The target is a bacterial response regulator with CheY-like receiver, AAA-type ATPase and DNA-binding domains, shown here in what may be a single domain: MDPQTRIVLIDDDQDACDLLKMQLEDTGRMLVRYNTNGAEALNFITQELPDIAILDINMPDTHGVEIASMLAENSATSSIPILYLSGMVTPDEAGNMARGENTPSLISKGSPIEELIAAIDNLTTS

The starting binder is a nanobody: QVQLVESGGGLVQPGGSLRLSCVASGFTFKYYTMNWFRQAPGKEREFVAGVFPAGLGAYYADSVKGRFTVSRDDAKNTVYLQMNSLKPEDTGVYYCKREENPDDPELWGQGTQVTVSS

A model of the two together, with the target as the first chain:
Amino acid sequence: MDPQTRIVLIDDDQDACDLLKMQLEDTGRMLVRYNTNGAEALNFITQELPDIAILDINMPDTHGVEIASMLAENSATSSIPILYLSGMVTPDEAGNMARGENTPSLISKGSPIEELIAAIDNLTTS
Amino acid sequence: QVQLVESGGGLVQPGGSLRLSCVASGFTFKYYTMNWFRQAPGKEREFVAGVFPAGLGAYYADSVKGRFTVSRDDAKNTVYLQMNSLKPEDTGVYYCKREENPDDPELWGQGTQVTVSS
């Protein structure tokens, strides 16, 4: 039996969610559930208890940073790693923000899928 | 009420420095990405710099990289723009802008004038 990394994706763009789900699950070792409604995100993540949550920063009526803050306040979810997606920076700009200390918590939506996979692996390994 | 108020503009010689401030009120500042834009006479507003919430980092237009630094103080609801090595082409009105979620109305400050001239 191969262990699966359980991923929750919160992004209001369903076509992007469908594409990312297919790309990540094509690795054969990741399972993705997604919700396109940011208002449901906190409950959805709490119900799923994934190995990692991937959050769009800006969604209608919702902030990814606010969701992450509320998850951090609950001991049941406080250990779930958070990875943010942004369409507001290019991959080069996002890379420049990651100044060599910690794993970047933010990936550009324009990045090759291999960069997202590597970030997920890095955040989900002990 | 929801507003952004810029300050710190002025007249400075080429090579000089200025620090702009933008104080926010009426919303939960710490959740928002904050941006600086500028507008020279007769031109469109152009992006200058932005800073993500939660310590996620900052990003810059190519024309200001290495010279400008954007930062924020969430306890004071304030975003800053430190402008060093100023050039005449940096002249313009500098605006603070809240990065909006989809469907949110835009929020801009009134602007602060920066003039770089001999």

The site combines a target loop running from Ile57 to His63, the helix residues Val65 and Glu66, and a largely hydrophobic patch that includes Tyr84, Met88, Val89, Met97 and Leu106. All three of the nanobody's CDR loops reach it. Numbering is sequential along each chain and follows no antibody scheme. Every structure and effect described here is computed, not measured.

How does the starting design, the running best at the outset, respond to p.Tyr32Ser in CDR1?

Result: The mutant is predicted to diminish binding. Tyr32 lies against target His63 and hydrogen-bonds to it, whereas serine keeps no stable contact, probably because its hydroxyl cannot reach as far. Binder Pro102 also loses touch with target Asn58 and Met59.

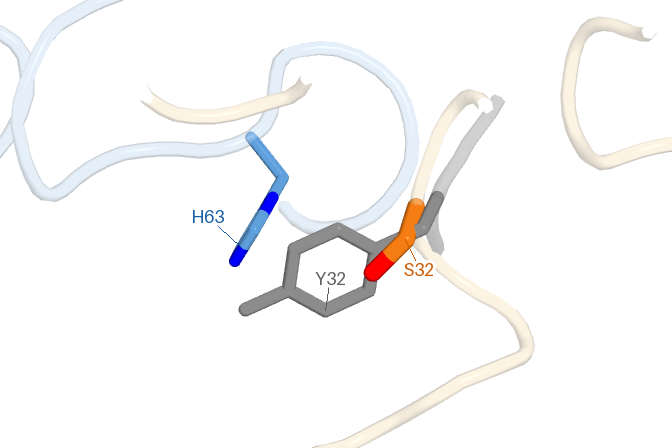
The change p.Tyr32Ser beside target His63, with the old side chain in gray, the new one in orange and target residues in blue. Throughout, dashed lines are the polar contacts of just the one model drawn; the text follows the consensus of the predictions, so the two can differ.

What does p.Ala58Thr do in CDR2?

Result: It scores level with the running best and is not kept. Alanine and threonine both merely graze target Met97, so the added hydroxyl and methyl seem to find little to do.

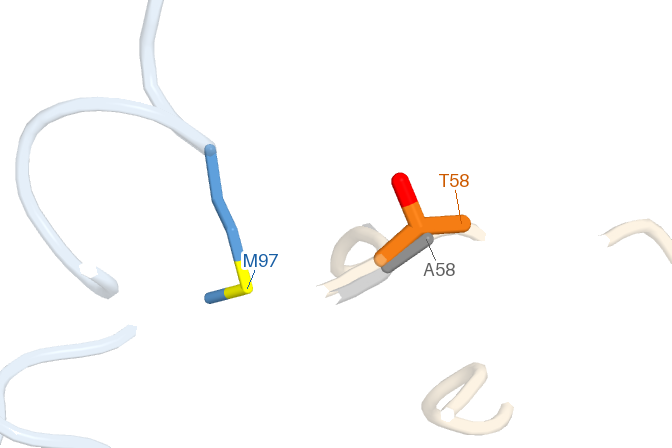
The change p.Ala58Thr near target Met97.

What happens in CDR3 with p.Pro102Lys?

Result: This mutant underperforms in silico. Pro102 rests against target Asn58, Met59 and Pro60, while the lysine mutant cannot be placed reliably. A long, flexible, charged side chain may be a poor substitute for a compact ring that also stiffens the loop.

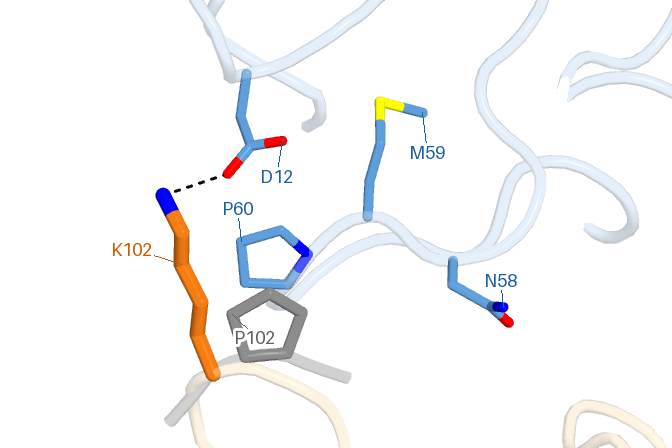
The change p.Pro102Lys with target Asp12, Asn58, Met59 and Pro60.

How does p.Tyr32Trp/p.Pro53Asn, spanning CDR1 and CDR2, fare?

Result: It is expected to be a much weaker binder. Tyr32 meets target His63 and Pro53 meets target Val65, but the mutant's binding position is uncertain. The larger ring or the polar amide beside a valine could be responsible, and this pairing cannot separate them.

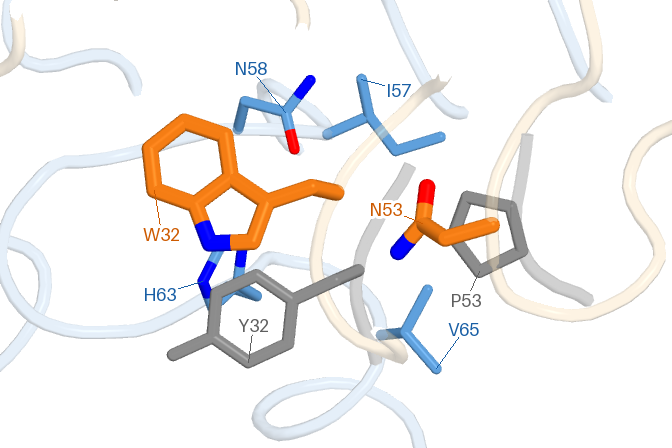
The changes p.Tyr32Trp/p.Pro53Asn with target Ile57, Asn58, His63 and Val65.

What about p.Pro102Val, a small hydrophobic replacement in CDR3?

Result: The mutant is inferior by the score. Valine keeps target Pro60 but loses Asn58 and Met59, although binder Leu56 picks up target Ile57. Together with the lysine mutant, this suggests that proline's shape matters beyond its hydrophobicity.

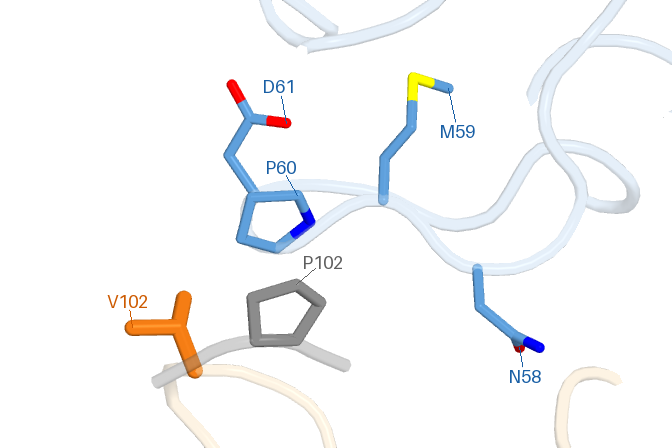
The change p.Pro102Val with target Asn58, Met59, Pro60 and Asp61.

What follows from p.Ala54Gly/p.Asp103Tyr, in CDR2 and CDR3?

Result: Binding is predicted to diminish sharply, and no dependable model of the complex emerges. Glycine removes the methyl that touches target Val65, while tyrosine adds bulk where aspartate only brushes target Pro60. Either could be at fault.

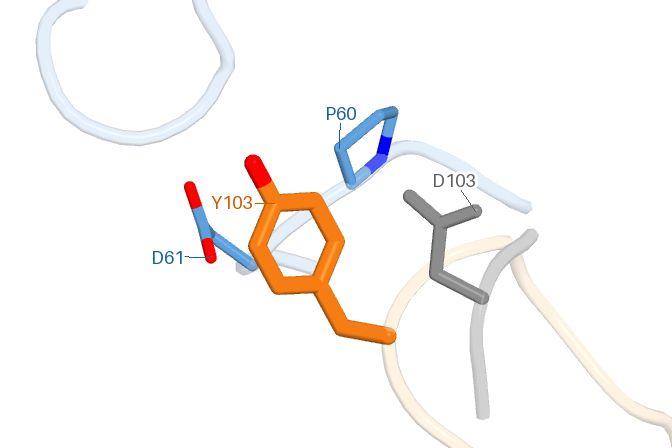
The p.Asp103Tyr change with target Pro60 and Asp61.

How does CDR2 respond to p.Gly57Leu?

Result: The mutant scores far below the running best. Binder Gly57 hardly reaches target Met97, and with leucine the nanobody's placement becomes doubtful. The present binding arrangement may depend on glycine's small size or backbone freedom.

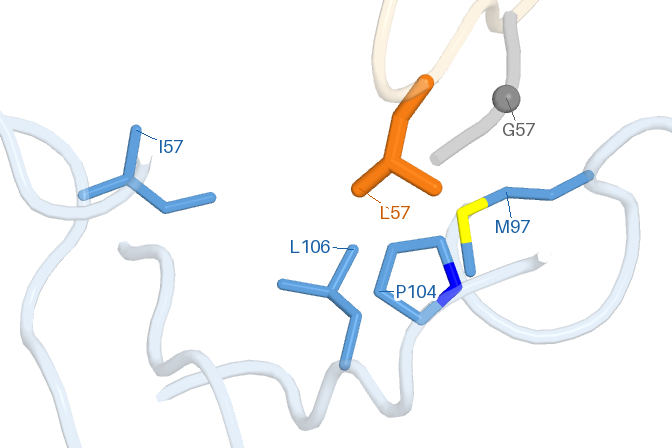
The change p.Gly57Leu with target Ile57, Met97, Pro104 and Leu106.

What is the effect of p.Ala54Met/p.Pro102Met, in CDR2 and CDR3?

Result: It underperforms heavily in silico, with no trustworthy fit to the target. Long side chains replace both the alanine at target Val65 and the proline along target Asn58 to Pro60. Losing that proline is costly in the earlier mutants, but each methionine's share is unknown.

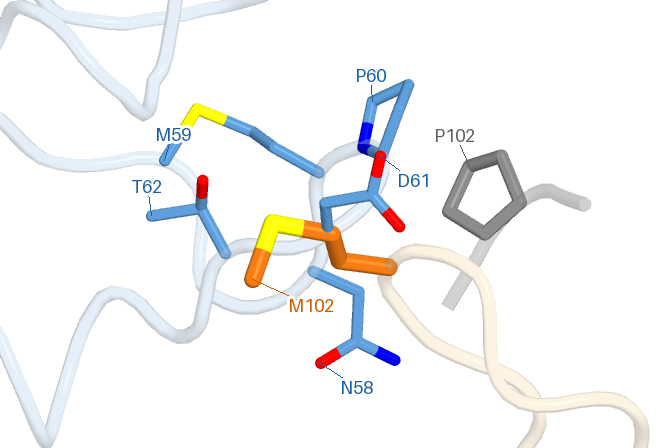
The p.Pro102Met change, laid onto the running best's pose, with target Asn58, Met59, Pro60, Asp61 and Thr62.

Where does p.Tyr31Asn/p.Gly57Ile, in CDR1 and CDR2, leave the design?

Result: It scores about the same as the running best and is set aside. The nanobody sits differently: Asn31 gives up tyrosine's contacts with target His63 and Glu66, while the new isoleucine nestles among target Ile57, Val65, Tyr84 and Pro104. Gains may offset losses. Binder position 57 can thus hold a large side chain, at least with this partner change and in another orientation.

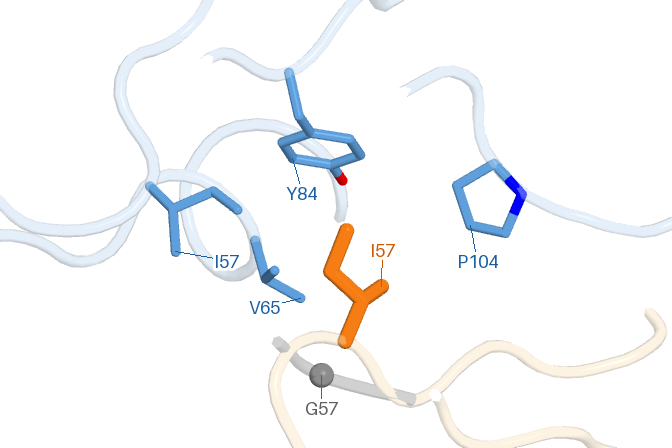
The p.Gly57Ile change, with the old binder laid onto the new pose, among target Ile57, Val65, Tyr84 and Pro104.

What comes of p.Asp103Gly in CDR3?

Result: The change is predicted to boost binding, and the mutant becomes the running best. Aspartate only skims target Pro60 and glycine makes no lasting contact, but the backbone of binder Tyr31 gains a hydrogen bond to target His63. Removing a negative charge near target Asp61, or letting the loop relax, might explain the benefit.

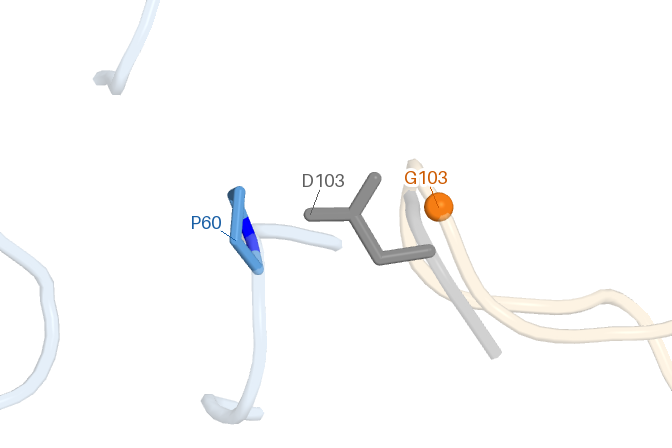
The change p.Asp103Gly near target Pro60.

With Gly103 in place, what does p.Leu56Ser do in CDR2?

Result: A far weaker binder is expected. Leu56 lies against target Tyr84, Pro104 and Leu106, and the serine mutant has no well-defined position on the target. A small polar side chain probably leaves this hydrophobic surface poorly covered.

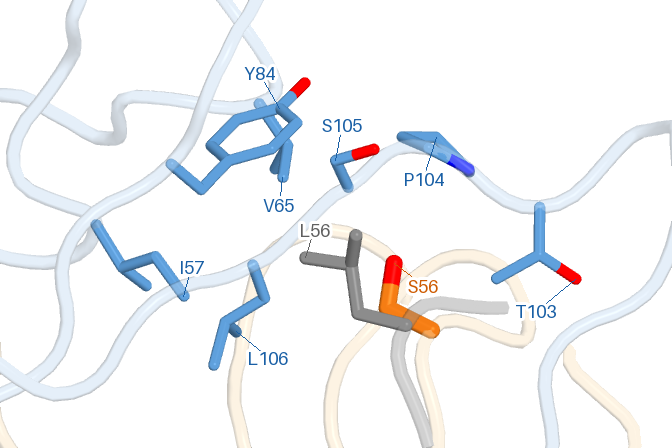
The change p.Leu56Ser, laid onto the running best's pose, with target Ile57, Val65, Tyr84, Thr103, Pro104, Ser105 and Leu106.

How does p.Lys30Thr in CDR1 compare?

Result: The score is essentially unchanged, and Lys30 stays. Both residues make only glancing contact with target Val65. Binder Thr33 gains target Met88, while Tyr31 loses Val65 and its backbone hydrogen bond to His63, shifts that may cancel out.

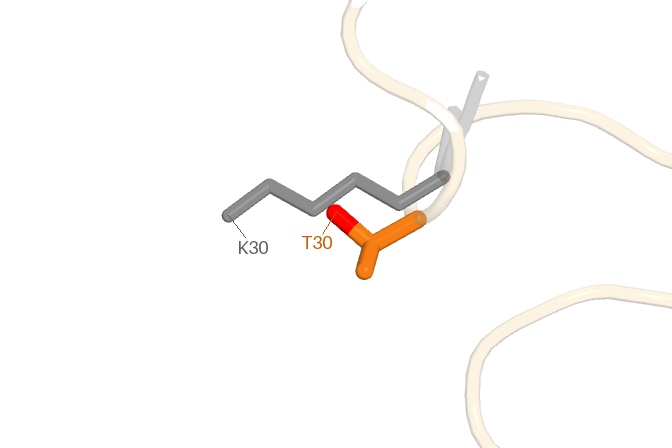
The change p.Lys30Thr, with no target residue close enough to be drawn.

What happens when p.Tyr31Phe/p.Tyr59Phe removes a hydroxyl from both CDR1 and CDR2?

Result: The mutant outperforms the running best in silico, and both changes carry forward. Phe31 keeps the contacts with target His63, Val65 and Glu66, including the backbone hydrogen bond, and Phe59 stays against target Val89. Binder Thr33 gains target Met88. The rings appear to do the work, and may be easier to bury without hydroxyls, though neither change can be credited alone.

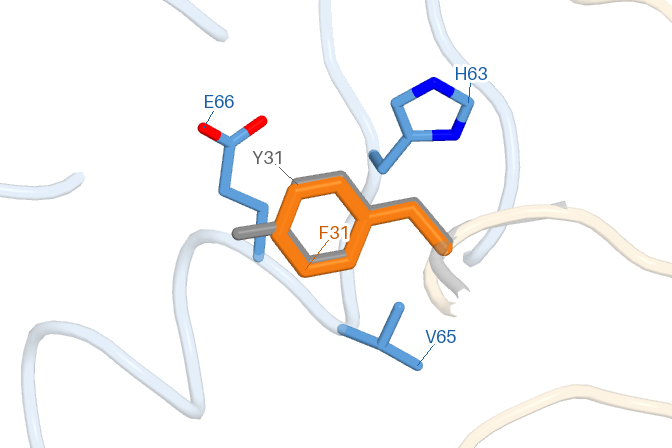
The p.Tyr31Phe change with target His63, Val65 and Glu66.

On this new background, how does p.Pro53Ile in CDR2 fare?

Result: It is markedly inferior by the score. Pro53 sits against target Val65, and although isoleucine is also hydrophobic, the mutant cannot be docked with confidence. Proline's ring may hold CDR2 in the shape that fits.

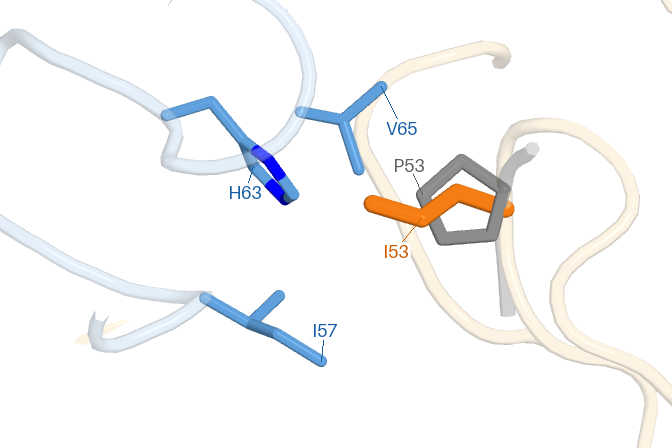
The change p.Pro53Ile with target Ile57, His63 and Val65.

And what does an aromatic residue there, p.Pro53Tyr, do?

Result: It scores far below the running best, and the arrangement of the complex is again uncertain. As with isoleucine and the earlier paired asparagine, the likely problem is the loss of a compact, rigid residue beside target Val65.

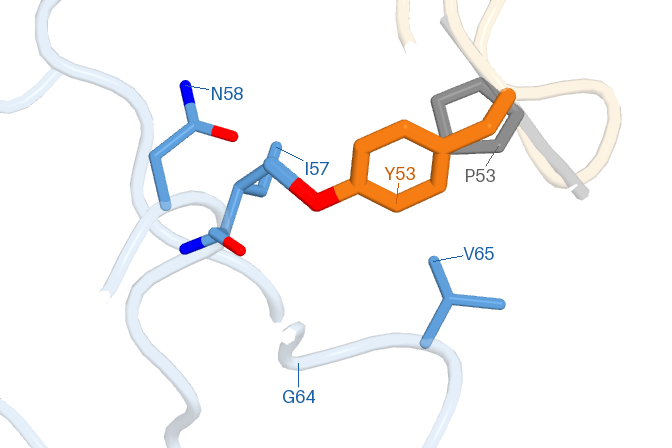
The change p.Pro53Tyr with target Ile57, Asn58, Gly64 and Val65.

What do the phenylalanines of p.Leu56Phe/p.Glu99Phe bring to CDR2 and CDR3?

Result: They are predicted to diminish binding greatly. Leu56 meets target Tyr84 and Leu106, and Glu99 meets target Met88, but the mutant yields no reliable binding mode. Either ring might crowd the interface, even beside hydrophobic partners.

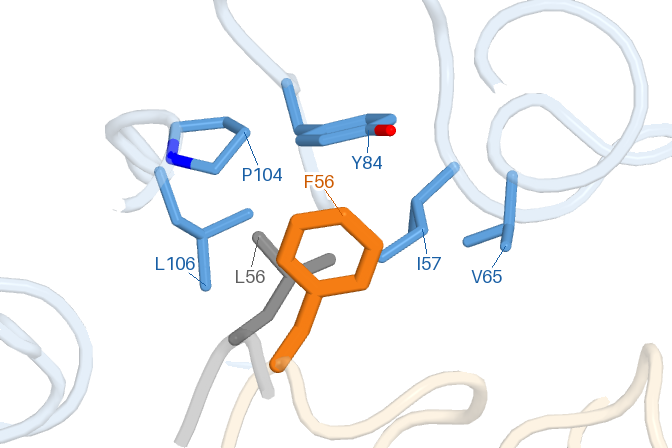
The p.Leu56Phe change with target Ile57, Val65, Tyr84, Pro104 and Leu106.

How does the design respond to p.Asn101Leu in CDR3?

Result: The mutant is expected to be a stronger binder and is kept. Asn101 hydrogen-bonds to target Asn58 and to the backbone of Met59 and Thr62. Leucine forfeits these bonds but fits against target Asn58, Asp61, Thr62 and His63, while binder Pro53 gains target Ile57. Close packing may be worth more here than hydrogen bonds that must compete with water.

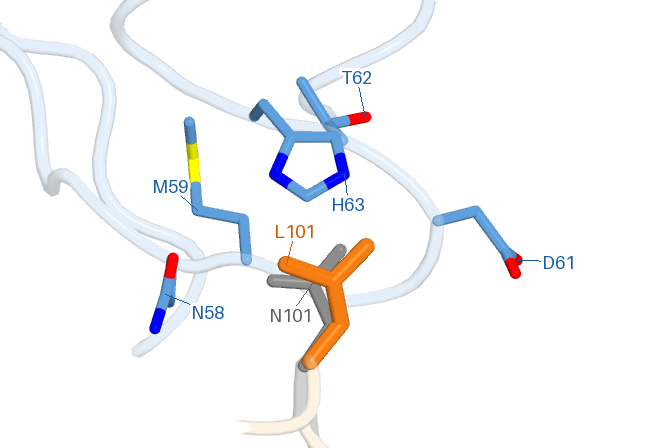
The change p.Asn101Leu with target Asn58, Met59, Asp61, Thr62 and His63.

The best design overall carries p.Tyr31Phe/p.Tyr59Phe/p.Asn101Leu/p.Asp103Gly. It scores far above the start, and its interface is predicted with confidence: QVQLVESGGGLVQPGGSLRLSCVASGFTFKFYTMNWFRQAPGKEREFVAGVFPAGLGAFYADSVKGRFTVSRDDAKNTVYLQMNSLKPEDTGVYYCKREELPGDPELWGQGTQVTVSS

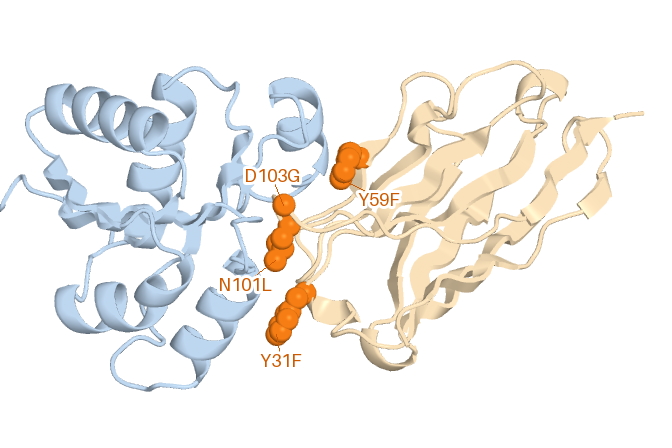
The final complex, with the target in pale blue, the binder in pale orange and side chains that differ from the start as orange spheres.

The predictions favor a binder that covers this site with closely fitting, mostly nonpolar side chains. In CDR1, they favor aromatic rings at 31 and 32 against target His63, with a backbone hydrogen bond from 31. In CDR2, Phe52, never varied, spans the hydrophobic patch. Around it, the preferred set is a rigid Pro53 and a small Ala54 at target Val65, Leu56 at target Tyr84 and Leu106, and Phe59 at target Val89 and Met97. In CDR3, Leu101 and Pro102 follow the target loop from Asn58 to His63, with glycine preferred to aspartate at 103, while Glu99 joins CDR1's Thr33 at target Met88.

The predictions weigh against replacing either proline, shrinking Tyr32 or Leu56 to serine, or putting leucine at binder position 57. Added bulk at binder positions 54, 56, 99 and 103 is suspect, though tried only in pairs, and threonine at the peripheral positions 30 and 58 makes little difference. Binder Asp104 remains close to the like-charged target Asp61, a possible repulsion that is still untested.